The target is a tetratricopeptide repeat protein from Limnohabitans sp.

Target sequence: MAQAESVISLAKAWALANRGEVAAATEMCDTLIRHQPLDADVRYLYAVLLLASGLTDKARETLRHVLYLDPQFAVAYAMLMDVEMCAHDADAALKACKQGLKALSTQPDNQPVPYFKATTFQEFRLHLQQQIDSLSQERHMHDR

Starting minibinder sequence: MESVFEVLLKKLKKDPELGKAFMNALINIIRSSSSDEEFREVIEEFKEFYEKYKAEGDDESAEQAKEAIEDMEELLEE

Predicted structure:
Amino acid sequence: MAQAESVISLAKAWALANRGEVAAATEMCDTLIRHQPLDADVRYLYAVLLLASGLTDKARETLRHVLYLDPQFAVAYAMLMDVEMCAHDADAALKACKQGLKALSTQPDNQPVPYFKATTFQEFRLHLQQQIDSLSQERHMHDR
Amino acid sequence: MESVFEVLLKKLKKDPELGKAFMNALINIIRSSSSDEEFREVIEEFKEFYEKYKAEGDDESAEQAKEAIEDMEELLEE
């Protein structure tokens, strides 16, 4: 990228959130999103900040926006699945896993997943399938 | 209210491979959107997390903080 400078940065939003200045951190992230509305990375970090701030419903919505912008954003599927599991919504967690498995099925098996260390798409899809299997067993126990 | 690091540590304990991916995504995204000075400040925050968990005797969490610090220092040297 030829221009890396920003009037507002994710590192500053991170620092604000860690100091407990959640409203200021959220406002800074909203500003970043307005300036970079198509940037899935910015929205992903915002969702993580929202989770740390206890704003789980907004984090869930934001993660869905990340996946609308970039259906290949592997780590966002994993985070959404985890958020739904923590909310005890096995149906939503299953949906996130299945959407991720389907969307990432076109990725080459041996290609590294962005942001993962040494994890390939084959390995990541296997983890999603293992989670689907586990959630399906849990769902059946709950639905009984 | 939890810090972002504490949220990611819980995910690391539950599923180490996904938790590491969540942590690595976080530090890479912050790196790409920050100056060297801003990123050094984030590294200092993680060093504070490391010292906290060492003092609490939570060696697993301290080791995760140490790994993140090493990864961030590598990103800064690029």

All structures and binding effects here are model predictions, and experiments might show something different.

## Variant 1: E17F

In silico, the binder swap E17F raised affinity for the target. The glutamate, on the binder's second helix, had only grazed the target's H127, whereas phenylalanine lay against F116, T119, F124 and H127. This largely aromatic patch probably suited a nonpolar ring better than a charge that is costly to strip of water. The variant became the baseline, the best design so far and the one on which further swaps were made.

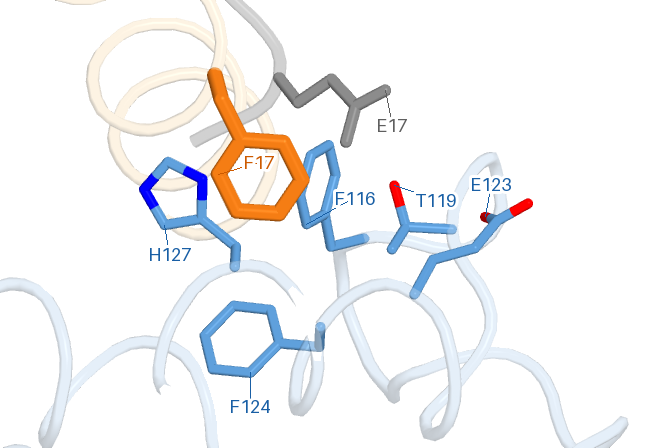
E17F beside the target's F116, T119, F124 and H127, with the old side chain gray, the new one orange and target residues blue. Throughout, dashed lines are the polar contacts of just the one model drawn; the discussion ignores those that don't recur across predictions.

## Variant 2: L8Q+F49M

With L8Q+F49M, the binder's predicted affinity held steady. On its first helix, position 8 traded a faint contact with the target's W14 for faint ones with V48 and M79. On its third, M49 failed to keep the hold that phenylalanine had on the target's N18. Neither original contact seemed essential, and the baseline stayed.

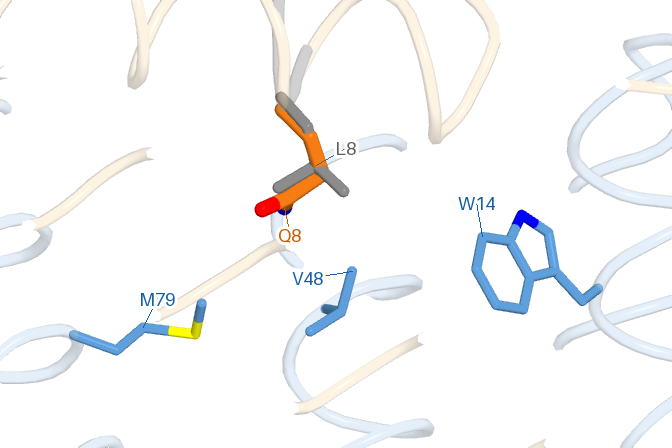
L8Q with the target's W14, V48 and M79.

## Variant 3: F17Y

Under F17Y, predicted binding stayed put. Tyrosine kept the ring's contacts and added hydrogen bonds to the target's T119 and the backbone of its F124. Those bonds may only have repaid the cost of taking a hydroxyl out of water. The baseline kept F17.

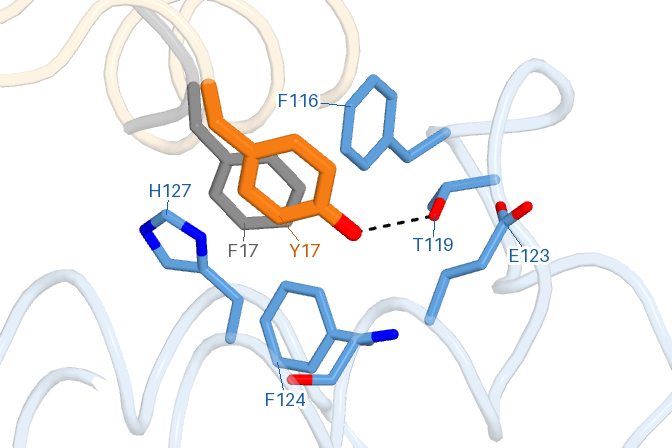
F17Y among the target's F116, T119, E123, F124 and H127.

## Variant 4: S34L

Consider S34L, which tended to leave modelled binding alone. In this binder loop, leucine reached the target's A11 more fully than serine had, but the binder's I30 lost its own contact with A11. One nonpolar contact seemed merely to replace another, and the swap was dropped.

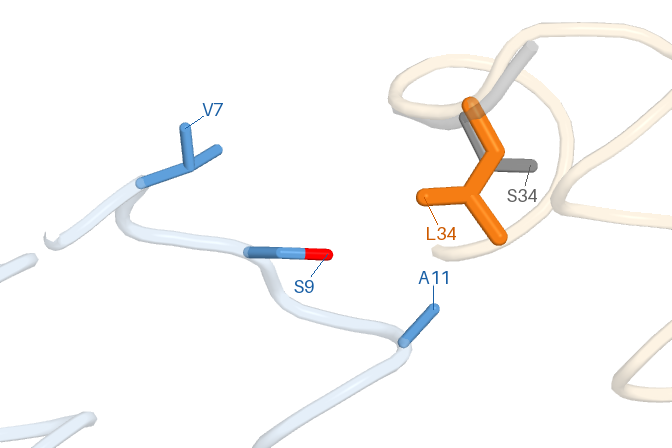
S34L near the target's V7, S9 and A11.

## Variant 5: I29V+E78K

Our model estimated that I29V+E78K did not appreciably change binding. The shorter valine, on the second helix, still met the target's D41 and Y115 but lost Y44. At the binder's C-terminus, lysine put a positive charge near the target's K117. Both changes looked unfavorable, though new contacts elsewhere, including a hydrogen bond from binder S32 to target D41, may have compensated. Neither swap was kept.

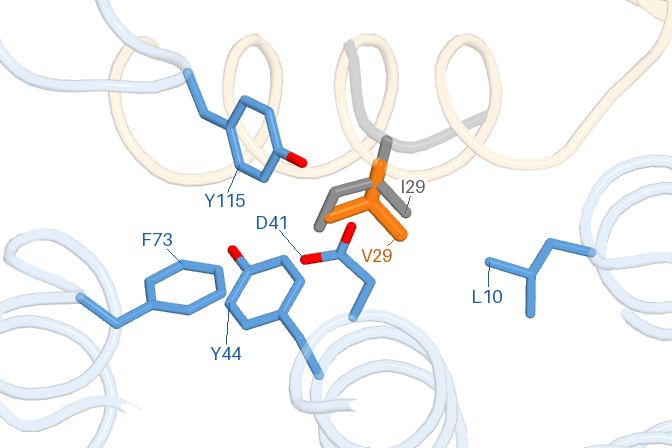
I29V with the target's D41, Y44, F73 and Y115.

## Variant 6: F5Y

In silico, F5Y sharply lowered affinity. The binder's F5, on the first helix, had a backbone hydrogen bond with the target's N18, which tyrosine only brushed. More distant contacts also went, including binder A21 with target V75. These losses do not readily explain so large an effect from one hydroxyl; the binder's own packing may have been disturbed. F5 stayed.

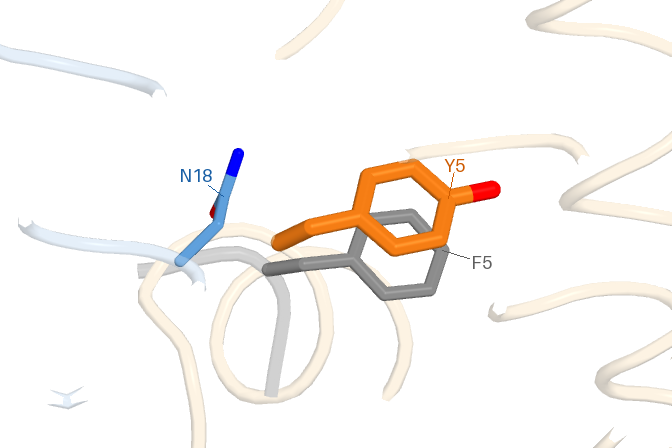
F5Y beside the target's N18.

## Variant 7: L18W+L26P

When the binder was modified through L18W+L26P, its predicted affinity rose. Both positions lie on the second helix. Leucine 18 had scarcely reached the target's A78, M81 and H127. Tryptophan settled against all of them, as well as F124 and L128, and hydrogen-bonded to Q131, suggesting a pocket with room for a large ring.

Proline 26 kept the leucine's contacts with the target's W14 and L45 and added Y44, although proline usually strains a helix. Neither swap was tested alone, so the credit belongs to the pair, which entered the baseline.

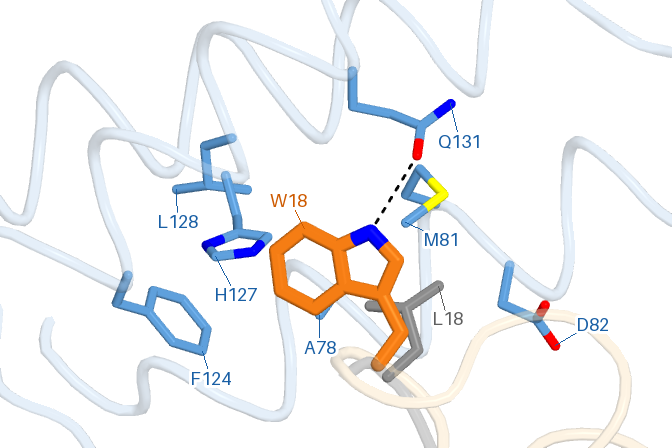
L18W among the target's A78, M81, F124, H127, L128 and Q131.

## Variant 8: A25I+I29V

What happened to predicted binding with A25I+I29V was that it went far down. The model could not place the binder reliably, so no new contacts could be read. In the baseline, the binder's small A25 sat against the target's Y44 and V75. Since I29V had been tolerated in an earlier pairing, crowding by the branched isoleucine at 25 was the likelier cause. The pair was discarded.

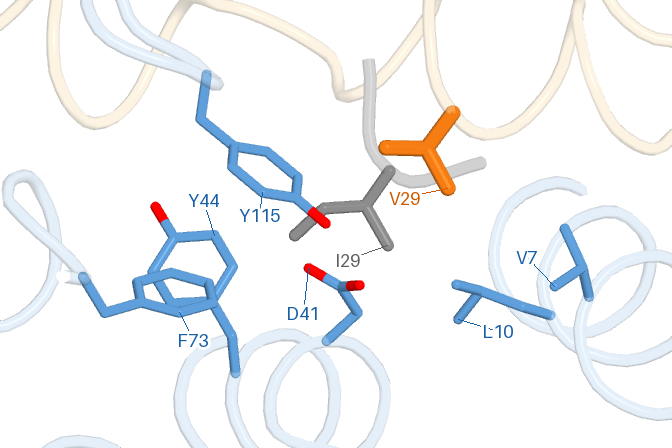
I29V with the target's L10, D41, Y44, F73 and Y115.

## Variant 9: S32K+E45Q

The pair S32K+E45Q tended to improve modelled binding. Serine 32, on the second helix, had hardly met the target's Y115. The longer lysine lay along that ring, hydrogen-bonded to it and formed a salt bridge with the target's D41.

On the third helix, glutamine 45 gave up the glutamate's salt bridge with the target's R19 but hydrogen-bonded to N18 and the backbone of A15. An amide can donate hydrogen bonds as well as accept them, which may have suited this spot. Either swap could have driven the gain, and both joined the baseline.

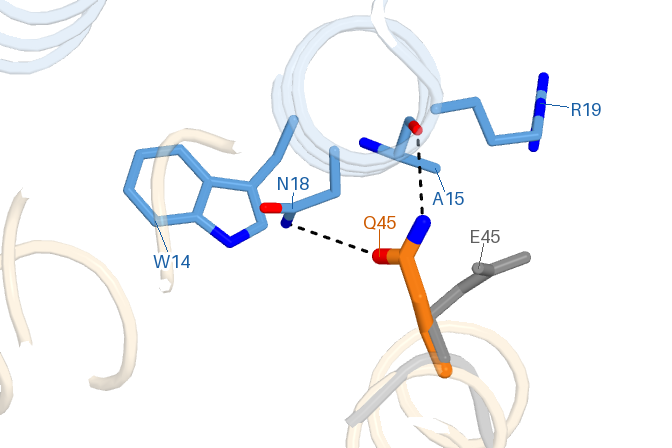
E45Q with the target's W14, A15, N18 and R19.

## Variant 10: K14M+A25L

Our model estimated that K14M+A25L diminished binding. Methionine, on the first helix, lost the lysine's salt bridge with the target's D82 and found no lasting partner. Leucine 25 reached more of the target, adding F73 and Y115, but lost the backbone hydrogen bond that alanine had made with Y115. As with isoleucine, extra bulk may have pushed the helix out of place, though the two swaps could not be separated. The baseline stood.

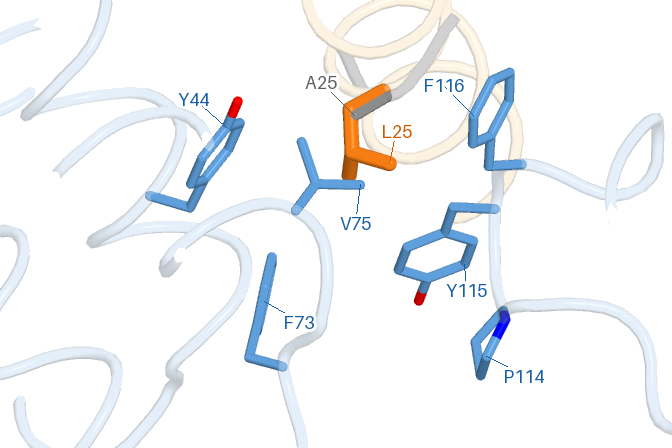
A25L among the target's Y44, F73, V75 and Y115.

## Variant 11: S3N+N28H

In silico, S3N+N28H did not alter affinity to any clear degree. Near the binder's N-terminus, asparagine kept serine's contact with the target's N18 and added a hydrogen bond to its backbone. On the second helix, histidine 28 rested against the target's Y115 just as asparagine had. The extra bond was probably worth little where water could compete for it, and the pair was set aside.

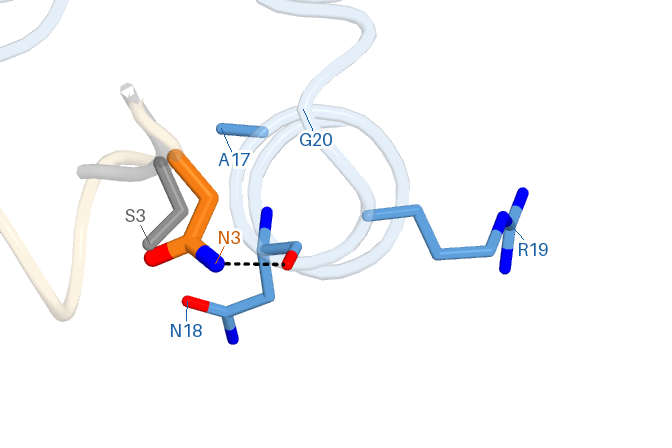
S3N near the target's A17, N18, R19 and G20.

## Variant 12: V4L+I30V

Modified through V4L+I30V, the binder held steady in predicted affinity. Leucine 4, on the first helix, stayed with the target's A17 but lost valine's packing against W14, N18 and A52. Valine 30, on the second, kept the target's A11 and W14 and exchanged L45 for L10. New contacts from the binder's V42 and F46 may have offset the losses. The baseline was unchanged.

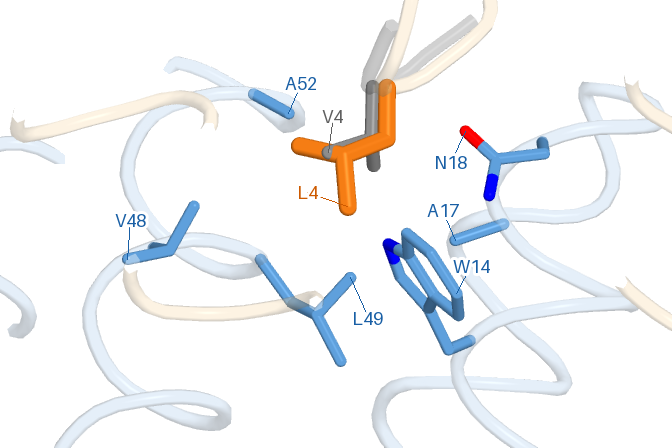
V4L with the target's W14, A17, N18 and A52.

## Variant 13: F22M+I29M

With F22M+I29M, predicted binding went down. Methionine 22, on the second helix, kept the target's M79 and D82 but no longer reached A78, while methionine 29 traded the target's L45 for F73. Flexible chains lose more freedom on binding than a ring or a branched chain does, which may have counted against either swap. Neither was carried forward.

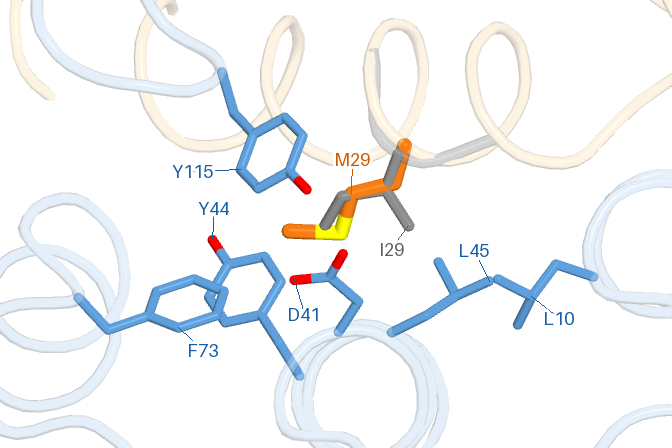
I29M among the target's D41, Y44, L45, F73 and Y115.

## Variant 14: F17E+N28H

Consider next F17E+N28H, which worsened modelled binding. The restored glutamate hydrogen-bonded to the target's H127 but gave up F116, T119, E123 and F124, and the binder's neighboring W18 lost its bond to target Q131. Histidine 28 again lay against the target's Y115. Because N28H had seemed harmless before, and E17F had helped on its own, losing the ring was the probable cause. The pair was rejected.

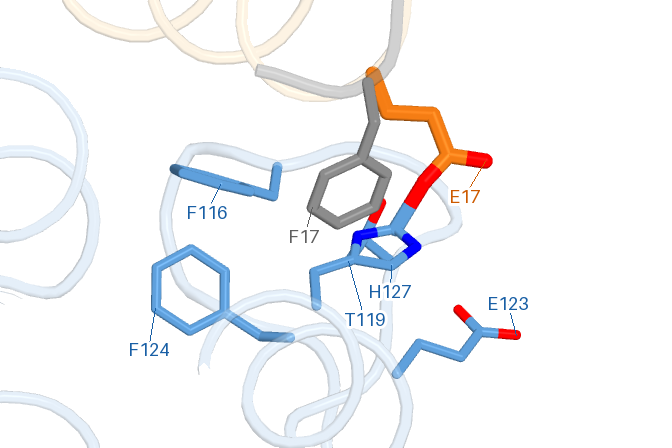
F17E beside the target's F116, T119, E123, F124 and H127.

## Variant 15: K20R+I29T

By our model's estimate, K20R+I29T weakened binding. Arginine 20, on the second helix, leaned on the target's F116 as lysine had. Threonine 29 kept only the target's D41, losing Y44, L45 and Y115. Threonine is shaped much like the valine once tolerated here, so its polarity may have been the problem, although K20R could not be ruled out. The baseline stayed.

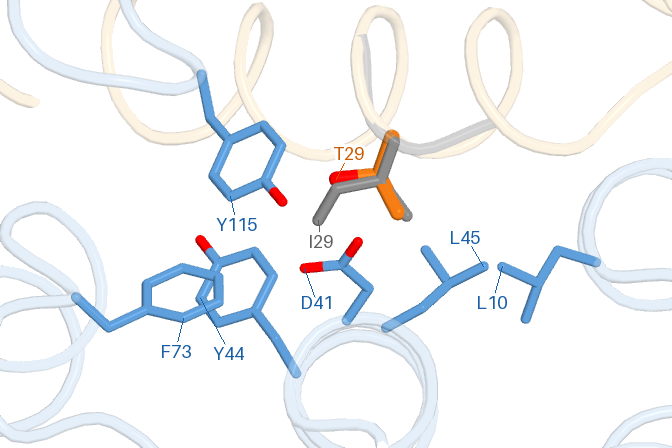
I29T with the target's D41, Y44, L45 and Y115.

## Variant 16: N28H+F46Y

In silico, N28H+F46Y raised affinity. Histidine 28 kept the target's Y115 and this time also reached K117. On the third helix, phenylalanine 46 had only skimmed the target's W14, whereas tyrosine hydrogen-bonded to it, presumably through the new hydroxyl. Earlier pairs containing N28H had brought no gain, which pointed toward F46Y without isolating it.

The salt bridge between binder K14 and target D82 disappeared, so it seemed dispensable. This variant became the baseline.

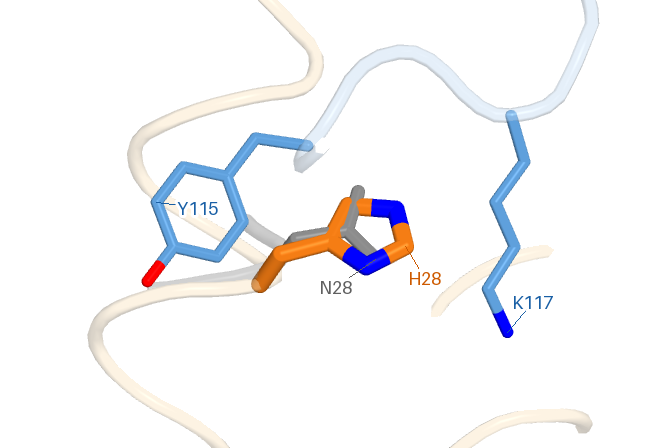
N28H beside the target's Y115 and K117.

## Variant 17: V7F+F22Y

Through V7F+F22Y the binder gained larger side chains, and its predicted affinity held steady. Phenylalanine 7, on the first helix, added the target's L51 to valine's contact with A52, while the binder's V4 shifted from A52 to L49. Tyrosine 22 kept the ring's contacts and hydrogen-bonded to the backbone of the target's A78. As at position 17, the bond may only have paid for burying the hydroxyl. Neither swap was adopted.

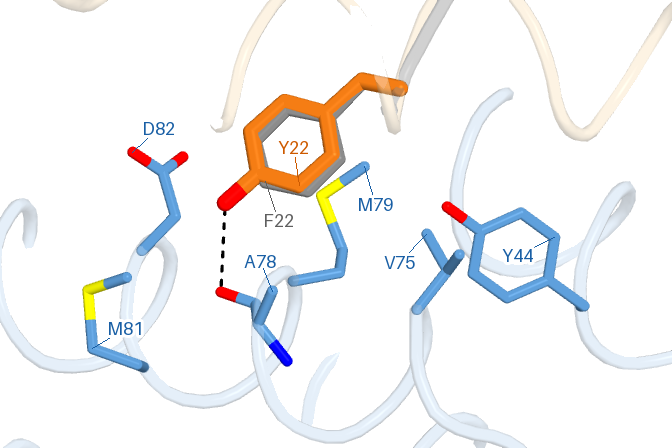
F22Y with the target's A78, M79, M81 and D82.

## Variant 18: F17Y+L75I

Predicted binding stayed put with F17Y+L75I. Tyrosine again hydrogen-bonded to the target's T119 and the backbone of its F124, though it lost contact with E123. Position 75, on the binder's fourth helix, had no lasting contact with the target as either residue. The result supported the idea that the ring mattered more than the hydroxyl at 17, and the baseline stood.

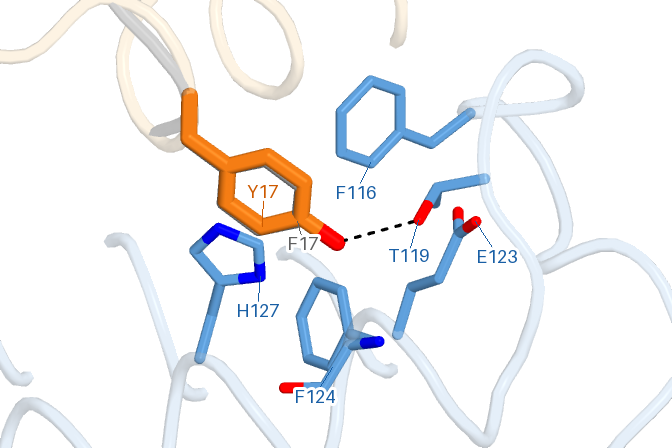
F17Y among the target's F116, T119, E123, F124 and H127.

## Variant 19: F5V+S34D

The pair F5V+S34D greatly worsened modelled binding, and the model found no dependable placement for the binder. In the baseline, F5 had only brushed the target's N18, and S34 its A11, so direct contacts did not explain the drop. The earlier result with F5Y suggested that F5 supports the binder's own structure, but the new charge at 34 may also have contributed. Both swaps were discarded.

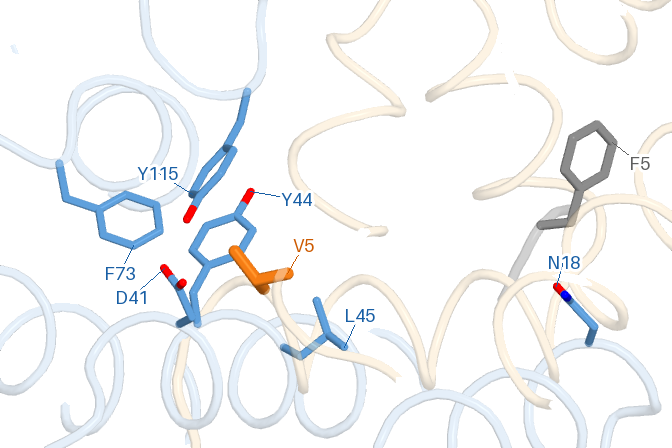
F5V, with the variant laid onto the earlier design's pose, and the target's N18, D41, Y44, L45, F73 and Y115.

## The final design and the target's preferences

The best design overall was variant 16, carrying E17F+L18W+L26P+N28H+S32K+E45Q+F46Y. It was predicted to bind far better than the starting design, and its interface was modelled with confidence.

Final sequence: MESVFEVLLKKLKKDPFWGKAFMNAPIHIIRKSSSDEEFREVIEQYKEFYEKYKAEGDDESAEQAKEAIEDMEELLEE

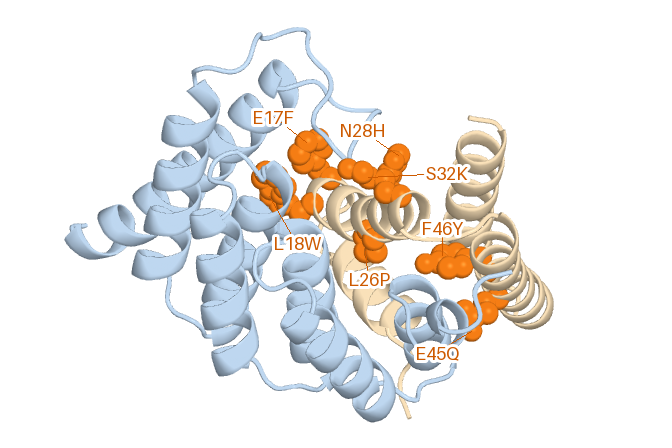
The whole final complex, with the target pale blue, the binder pale orange and side chains that differ from the start as orange spheres.

The predictions favor an interface carried by the binder's second helix. Position 17 wants an aromatic ring, phenylalanine or tyrosine, against the target's F116, F124 and H127. The favored design also has tryptophan at 18 reaching the target's M81, L128 and Q131, a ring at 22 over A78 and M79, and proline at 26 against W14 and L45. Position 25 appears to need a small side chain beside the target's Y44 and V75, and position 29 a branched, nonpolar one beside Y44 and Y115.

Around that core, the predictions favor polar groups with matching partners: binder K32 with target D41 and Y115, binder Q45 with target A15 and N18, and binder Y46 with target W14. These, like W18 and P26, arrived in paired swaps, so their separate worth is uncertain.

The predictions argue against glutamate at binder position 17 and against replacing F5, despite its slight contact with the target. More tentatively, they disfavor bulk at 25, methionine at 22 and 29 together, and threonine at 29. An added hydrogen bond alone is no reason to expect tighter binding, since those offered at positions 3, 17 and 22 came with no predicted gain.